# Designing a minibinder against a phage tail assembly protein

A phenylalanine, flanked on its helix by a leucine and a methionine, forms a greasy landmark on the target, a phage tail assembly protein from Enterobacterales.

Target sequence: MSKEELQTELQAENQNTGVAVDGGVTGDNVVTLIAPITRGDMVINTVTITDAMRHPGALRGLKLFEVMQGDVNSLIKLLPRVTSPMLTEADVYAMDSSDFSALSIQVVNFFAR

Starting binder, 82 residues: SALRELARMSPEARIRFYLRMARKYPSRRRDFVQLAELVAVFSGYGATPEERRRQIREMLRNNPRFRRFMERNKPEFLRELQ

The predicted pose of the binder on its target:
């Protein structure tokens, strides 16, 4: 990891620790599902967008502007790479559209923070 | 499913859908409004090409993490934005 990358991550973490430079805003990468997902004996009530979004190749095969606009086909491919608990493509395809859209904006918020 | 319908919507229809969802789910209002705005900006809905370029430049100025991501991943787009 280069010194520049380390400094960028340290600045991002400082903003995430609640330093109130811009009005007290802290990062929020968690979505509470309106329609929980049931997979076997697992029930998923909340979904977190993880730091995998920062890794090289997170958007491999995807167009950024389609992801930023909430394109369904793009996000079906992306969300399994970047969610915890991991969502399968089938989970994403079957989820409530309001929950899907809320996850889309949390992906976008990684770029705004 | 509802996602298949969303996937086929025009940009105008998606903006309207997100604004309806903002009203229906007040706890997510800001998120849905932001998503509607992003669709409008990146699809070019209701904007001339010049207005769209201006809006994207403002987003780059106001969002340093977005700007760094675009510089890293889409440098050709940034050059064409000039």
């Amino acid at each position: 990891m280069s010194k520049e990358e380390l400094q960028t991550e340290l600045q991002a973490e400082n903003q995430n620790t609640g330093v109130a430079v811009d009005g007290g805003v802290t990062g929020d990468n968690v979505v509470t599902l309106i329609a929980p997902i049931t997979r076997g004996d697992m029930v998923i009530n909340t979904v977190t967008i993880t730091d995998a979004m920062r890794h090289p190749g997170a958007l491999r095969g995807l167009k950024l502007f389609e992801v930023m606009q909430g394109d369904v086909n793009s996000l079906i491919k992306l969300l399994p790479r970047v969610t915890s608990p991991m969502l399968t493509e089938a989970d994403v395809y079957a989820m409530d559209s309001s929950d899907f859209s809320a996850l889309s904006i949390q992906v976008v918020n990684f770029f705004a923070r | 499913s509802a996602l298949r319908e969303l996937a086929r919507m025009s940009p105008e229809a998606r903006i309207r859908f997100y604004l309806r969802m903002a009203r229906k789910y007040p706890s997510r209002r800001r998120d849905f409004v932001q998503l509607a705005e992003l669709v409008a900006v990146f699809s070019g809905y209701g904007a001339t090409p010049e207005e769209r370029r201006r809006q994207i430049r403002e987003m780059l100025r106001n969002n340093p993490r977005f700007r760094r991501f675009m510089e890293r991943n889409k440098p050709e787009f940034l050059r064409e934005l000039q």

That landmark is target Phe65. All structures and outcomes here are computed from models of the complex, not measured. Each design mutates the best design so far, and its mutations carry forward only where stated.

1. What happens when Met21, in binder helix 2, is changed to Leu? Prediction: the design scores above the start, and Leu21 is kept. The starting binder has no reliable placement on the target, whereas this one docks with Leu21 against target Ser98. Leucine is less flexible than methionine and may offer a better-defined packing surface.

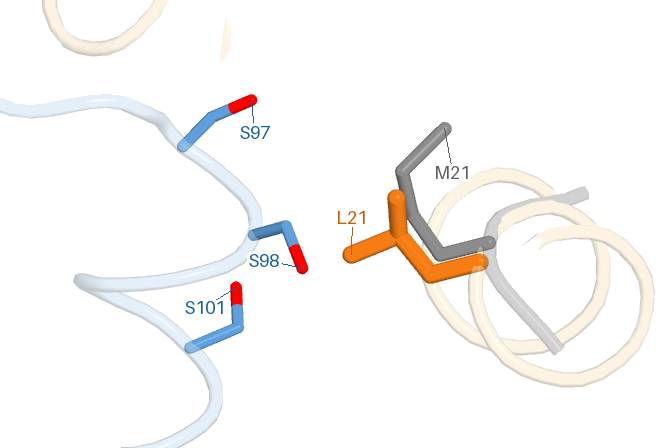
Met21 to Leu near target Ser98, with the old binder laid onto the new pose (old side chain gray, new one orange, target residues blue). Only one of the repeated predictions is pictured each time, with dashes for its possible hydrogen bonds; a bond that most other predictions lack is treated as absent in the text.

2. How does Arg28 to His, in a binder loop, fare? Prediction: it scores far below the best design so far. Arg28 rests against target Ala102, but with histidine the binder cannot be placed with confidence. Arginine's reach or positive charge may be needed here.

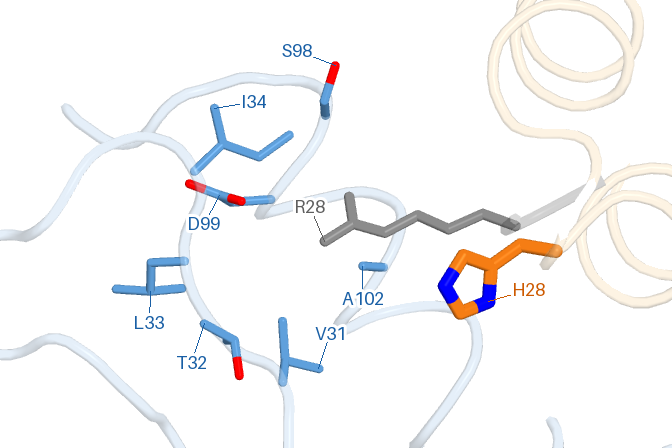
Arg28 to His, with target Thr32, Ile34, Ser98, Asp99 and Ala102.

3. What follows from pairing Phe17 to Met in helix 2 with Arg65 to Gln in helix 5? Prediction: the pair scores far below the best design so far. Beforehand, Phe17 grazes target Ser97 and Ser101, and Arg65 lies against target Ala112. Afterward no dependable docking emerges, and the loss cannot be assigned to either mutation alone.

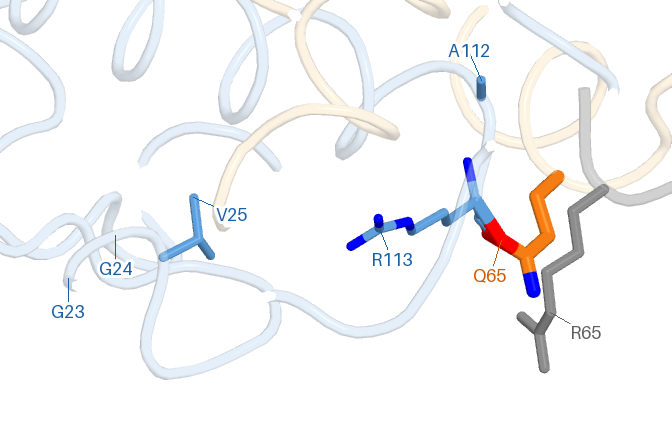
Arg65 to Gln, with target Ala112 and Arg113.

4. Does Leu21 to Val make a difference? Prediction: valine scores far below leucine. The contact with target Ser98 gives way to an uncertain placement. Since methionine also leaves the binder unsettled, hydrophobicity alone seems insufficient, and leucine's particular length and branching probably matter.

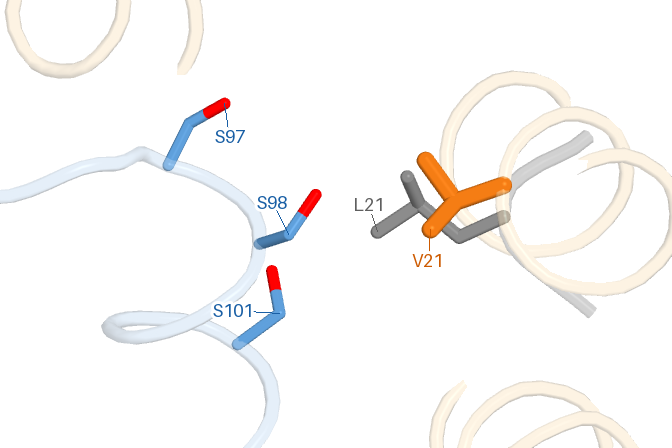
Leu21 to Val beside target Ser97, Ser98 and Ser101.

5. What does Ala40 to Met do in helix 3? Prediction: this design scores above the best design so far, so Met40 stays. Alanine scarcely reaches target Leu10, while methionine packs against both Leu10 and Gln7, plausibly filling spare room along that target helix. Elsewhere, the backbone of binder Gly46 gains a hydrogen bond to target Lys3, and binder Asn63 meets target Ala112. Binder Arg65 also comes near the like-charged target Arg54.

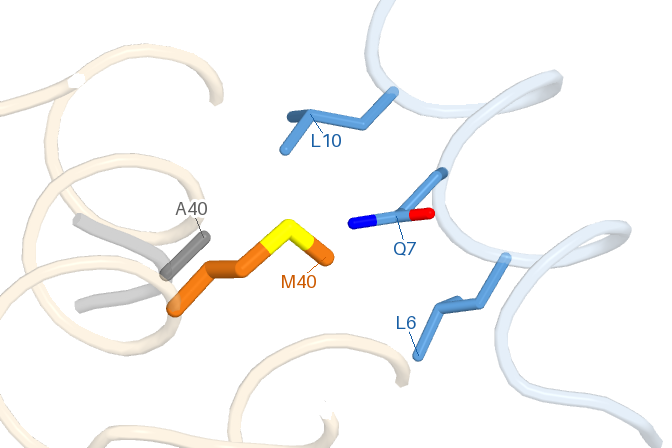
Ala40 to Met, with target Leu6, Gln7 and Leu10.

6. Where does the loop mutation Tyr25 to His leave the design? Prediction: it scores about level with the best design so far and is not kept. Tyrosine spans target Ile34 and Ser98, while the smaller histidine meets only Ser98. The bond from binder Gly46 to target Lys3 also goes, as does binder Arg65's contact with target Phe111, at little apparent cost.

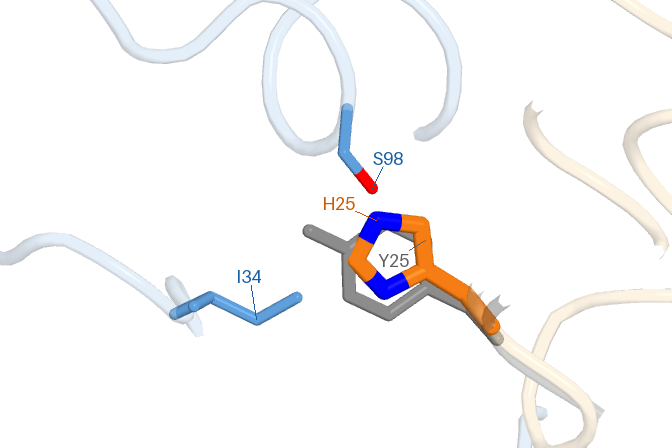
Tyr25 to His near target Ile34 and Ser98.

7. What if Glu37 to Arg reverses a charge in helix 3? Prediction: the two designs score about the same, and Glu37 remains. Glutamate lies against target Leu10, whereas arginine only brushes Leu10 and Asn14. Other contacts lapse, including binder Leu35 with target Gln69, so the contacts do not explain the even result.

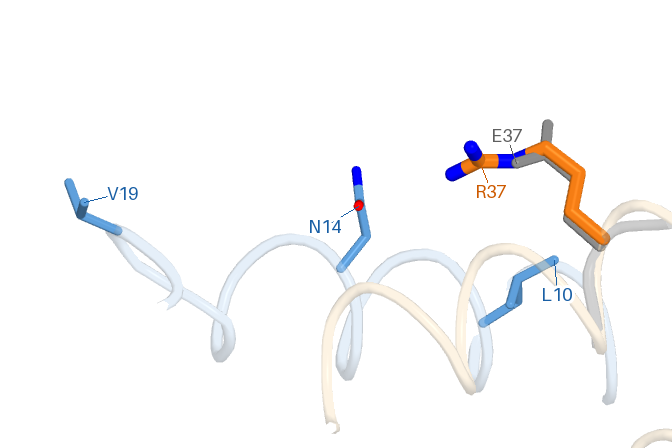
Glu37 to Arg, with target Leu10, Asn14 and Val19.

8. How do Gln34 to Lys in helix 3 and Arg65 to Lys in helix 5 fare together? Prediction: they score above the best design so far, and both carry forward. Position 34 contacts target Ile105 before and after. Lys65 still meets target Ala112 and Arg113, but gives up the Phe111 contact and a hydrogen bond to the Arg113 backbone. It also avoids arginine's close approach to target Arg54. Reduced repulsion may help, though neither mutation is tested alone.

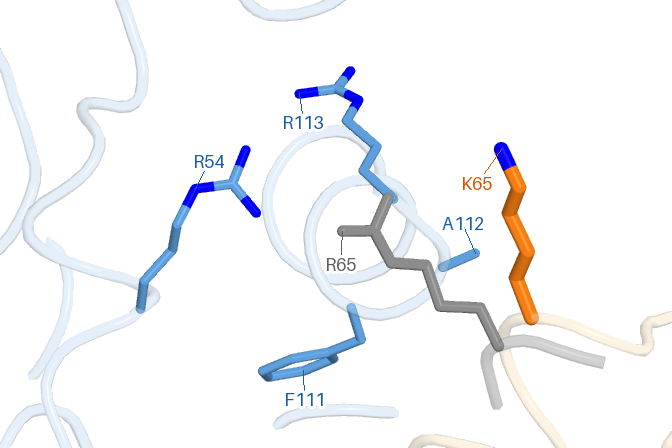
Arg65 to Lys among target Arg54, Phe111, Ala112 and Arg113.

9. What is the effect of Pro26 to Val, in the loop after helix 2? Prediction: the design scores far below the best design so far. Proline only skims target Ala20 and Val21, yet valine leaves no trustworthy pose. Proline's ring restricts the backbone, so its value may lie in shaping the loop.

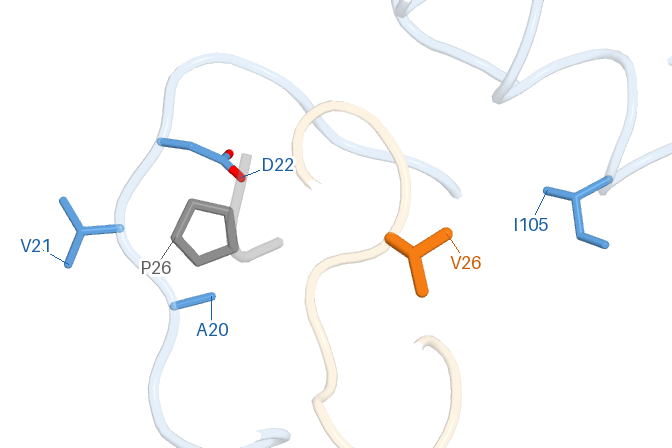
Pro26 to Val near target Ala20 and Val21, with the variant laid onto the earlier design's pose.

10. How does Asp31 to Leu, in helix 3, compare? Prediction: leucine scores below aspartate. It retains the contact with target Ile105 and adds target Val25, while binder Tyr45 gains a hydrogen bond to the backbone of target Met1. These gains do not explain the drop, though aspartate may better suit the nearby polar target residues Gln106 and Asn109.

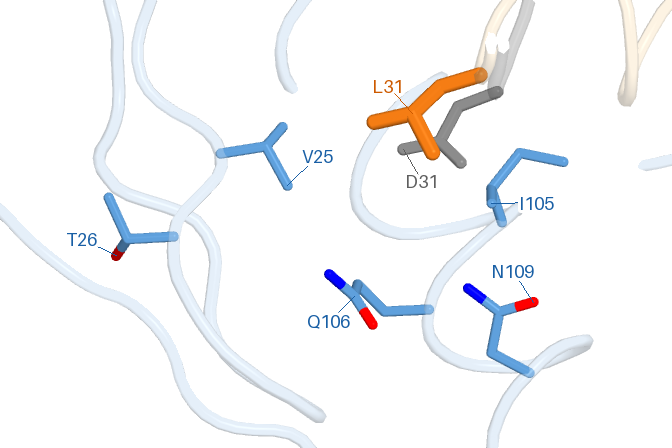
Asp31 to Leu, with target Val25, Ile105, Gln106 and Asn109.

11. What comes of Leu3 to Arg in helix 1? Prediction: it scores below the best design so far. Leucine sits against target Tyr93, Ser97 and Phe100. Arginine keeps both aromatic contacts, reaches target Val72, and hydrogen-bonds to target Ser97 and the backbones of Val92, Tyr93 and Met95. Meanwhile binder Arg4 loses its packing against target Tyr93. The new bonds may not repay the cost of putting a charge in a largely hydrophobic patch.

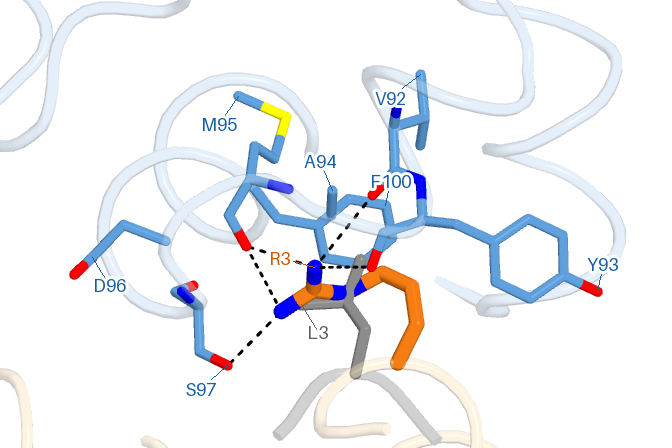
Leu3 to Arg among target Val92, Tyr93, Met95, Ser97 and Phe100.

12. What happens when Phe32 to Tyr adds a hydroxyl in helix 3? Prediction: tyrosine scores above phenylalanine and joins the best design so far. The ring stays against target Ser101 and Ala102, and packing against target Ser98 becomes a hydrogen bond to its backbone. That bond plausibly anchors the ring, although binder Arg28 loses its bond to the same serine's side chain.

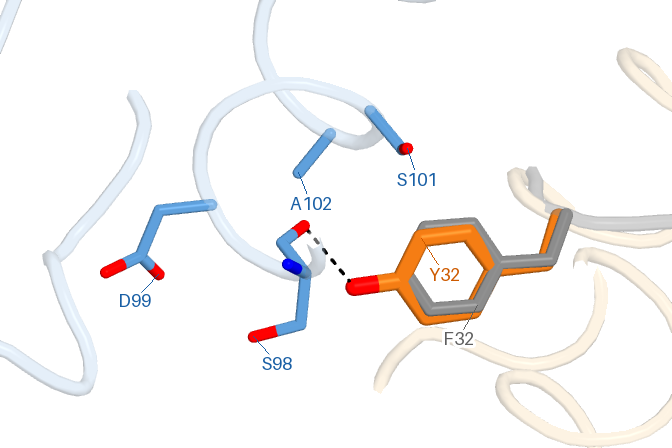
Phe32 to Tyr beside target Ser98, Ser101 and Ala102.

13. Does Tyr18 to His, in helix 2, make a difference? Prediction: it scores on a par with the best design so far, which keeps Tyr18. A hydrogen bond to target Ser101 replaces packing against it. Target Phe65 gains binder Arg52 and Ile56 as partners but loses Met70, and target Gln69 trades a hydrogen bond with binder Arg14 for one with the Phe42 backbone. These exchanges may cancel out.

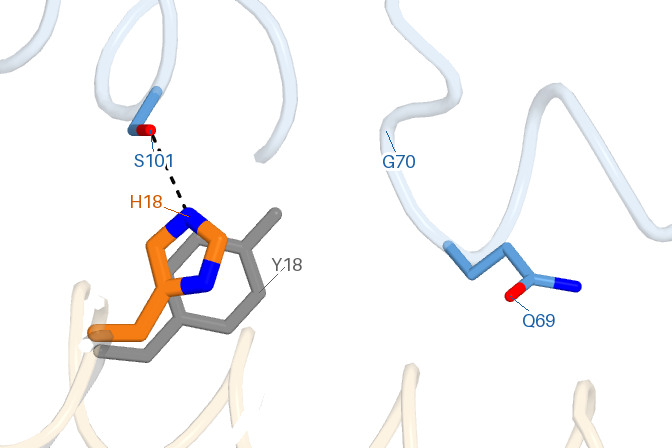
Tyr18 to His, with target Gln69, Gly70 and Ser101.

14. How does Met70 to Leu fare in helix 5? Prediction: the two score about equally, and Met70 stays. Methionine contacts target Phe65, while leucine contacts the neighboring Leu64. Binder Phe69 shifts from target Leu64 to Leu59, and binder Phe77 picks up target Leu64. This hydrophobic surface seems to accept more than one packing arrangement.

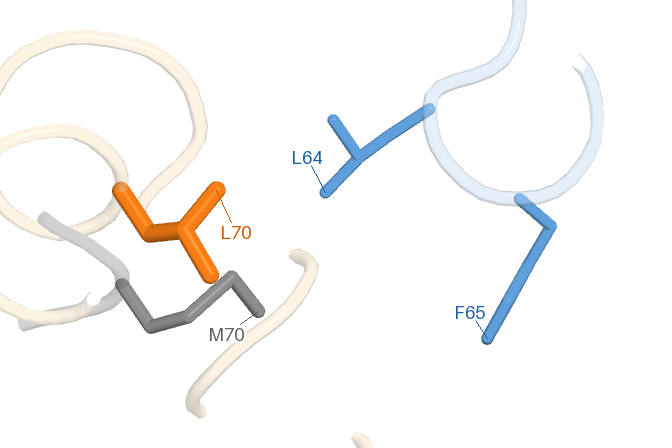
Met70 to Leu beside target Leu64 and Phe65.

15. What does Glu37 to Arg do now that the binder carries Lys34, Lys65 and Tyr32? Prediction: again it scores about level with the best design so far and is not adopted. Here glutamate both packs against target Leu10 and hydrogen-bonds to target Asn14, while arginine only grazes them. Neither interaction appears decisive.

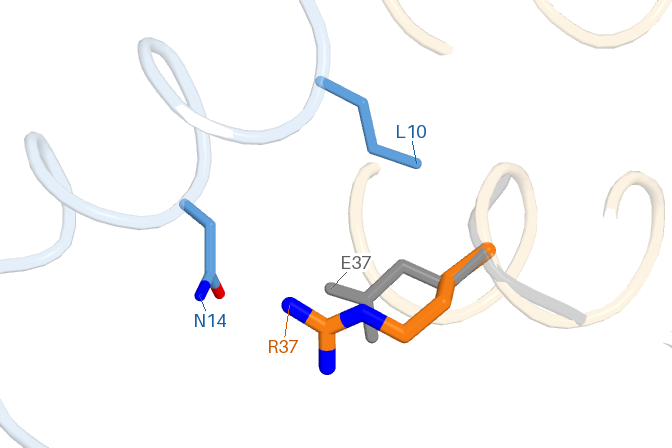
Glu37 to Arg near target Leu10 and Asn14.

16. What if Glu12 to Arg, in helix 2, accompanies Glu37 to Arg? Prediction: the combination scores below the best design so far. Arg12 keeps glutamate's contact with target Met1, bonds to its backbone and reaches target Leu6. Arg37 meets target Leu10 but lacks the bond to Asn14. Since Arg37 alone is neutral, the cost probably comes from Arg12 or the combined charge reversal, although the contacts leave the cause unclear.

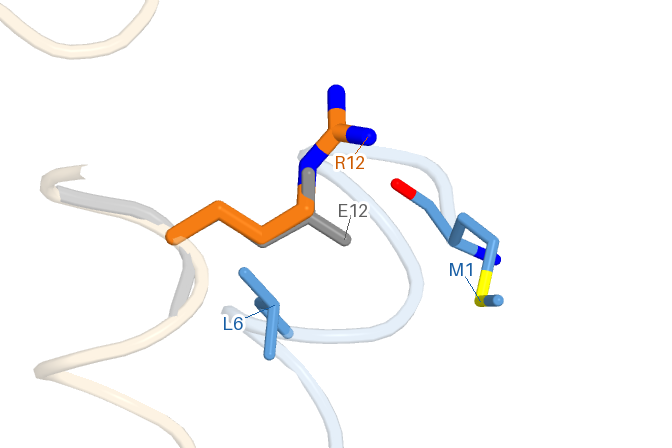
Glu12 to Arg, with target Met1 and Leu6.

17. Where does Gln55 to Ser, in helix 4, leave the design? Prediction: it scores much the same as the best design so far and is not kept. Glutamine only brushes target Lys3 and Gln7, and the shorter serine makes no lasting contact, suggesting a peripheral position. Elsewhere, binder Asn63 engages target Val21, while binder Arg23 stops packing against target Glu13.

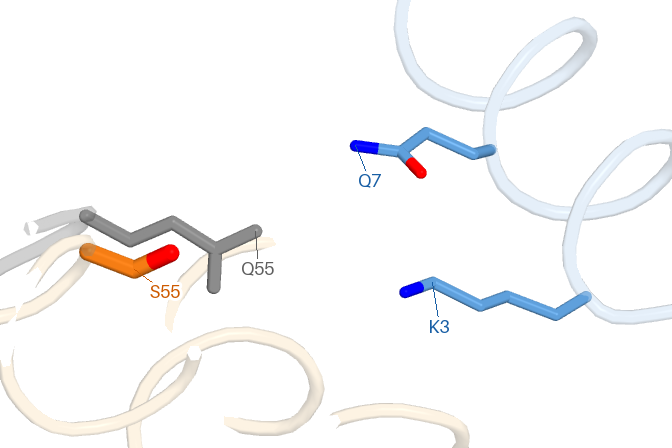
Gln55 to Ser near target Lys3 and Gln7.

The overall best is design 12, which scores far above the start and has a confidently predicted interface. It combines Met21 to Leu, Phe32 to Tyr, Gln34 to Lys, Ala40 to Met and Arg65 to Lys.

Final sequence: SALRELARMSPEARIRFYLRLARKYPSRRRDYVKLAELVMVFSGYGATPEERRRQIREMLRNNPKFRRFMERNKPEFLRELQ

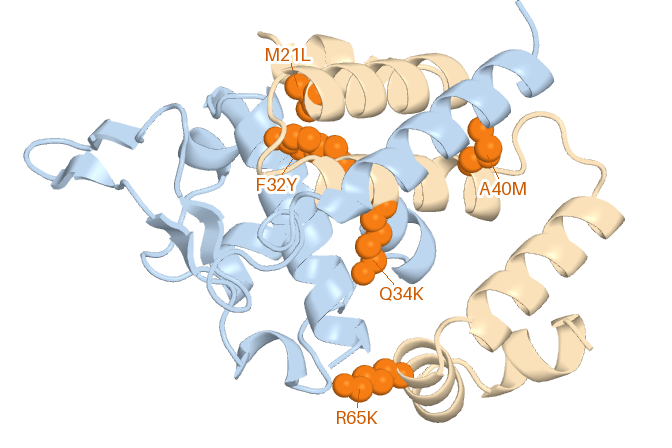
The final complex, with the target pale blue, the binder pale orange and side chains that differ from the start as orange spheres.

For this target, the predictions favor close-fitting hydrophobic side chains bordered by polar ones. Around target Ser98 and Ala102, they favor binder Leu21, the ring and hydroxyl of Tyr32, and the long, positive Arg28, which forms a salt bridge with target Asp99 in the final model. They also favor a rigid proline at binder position 26, a long hydrophobic side chain at 40 against target Leu10, and leucine at 3 against target Tyr93 and Phe100. Beside target Ile105, binder Asp31 and Lys34 hydrogen-bond to target Gln106 and Asn109 respectively, though Lys34 is supported only jointly with Lys65. Binder Phe42, Met70 and Phe77 cover target Phe65.

The predictions argue against Met or Val at binder position 21, Val at 26, His at 28, Leu at 31 and Arg at 3, and against pairing Met17 with Gln65 or Arg12 with Arg37. Positions 18, 25, 37, 55 and 70 tolerate the single mutations tried. Extra contacts alone do not ensure better predicted binding, since a side chain's shape and polarity also appear to matter.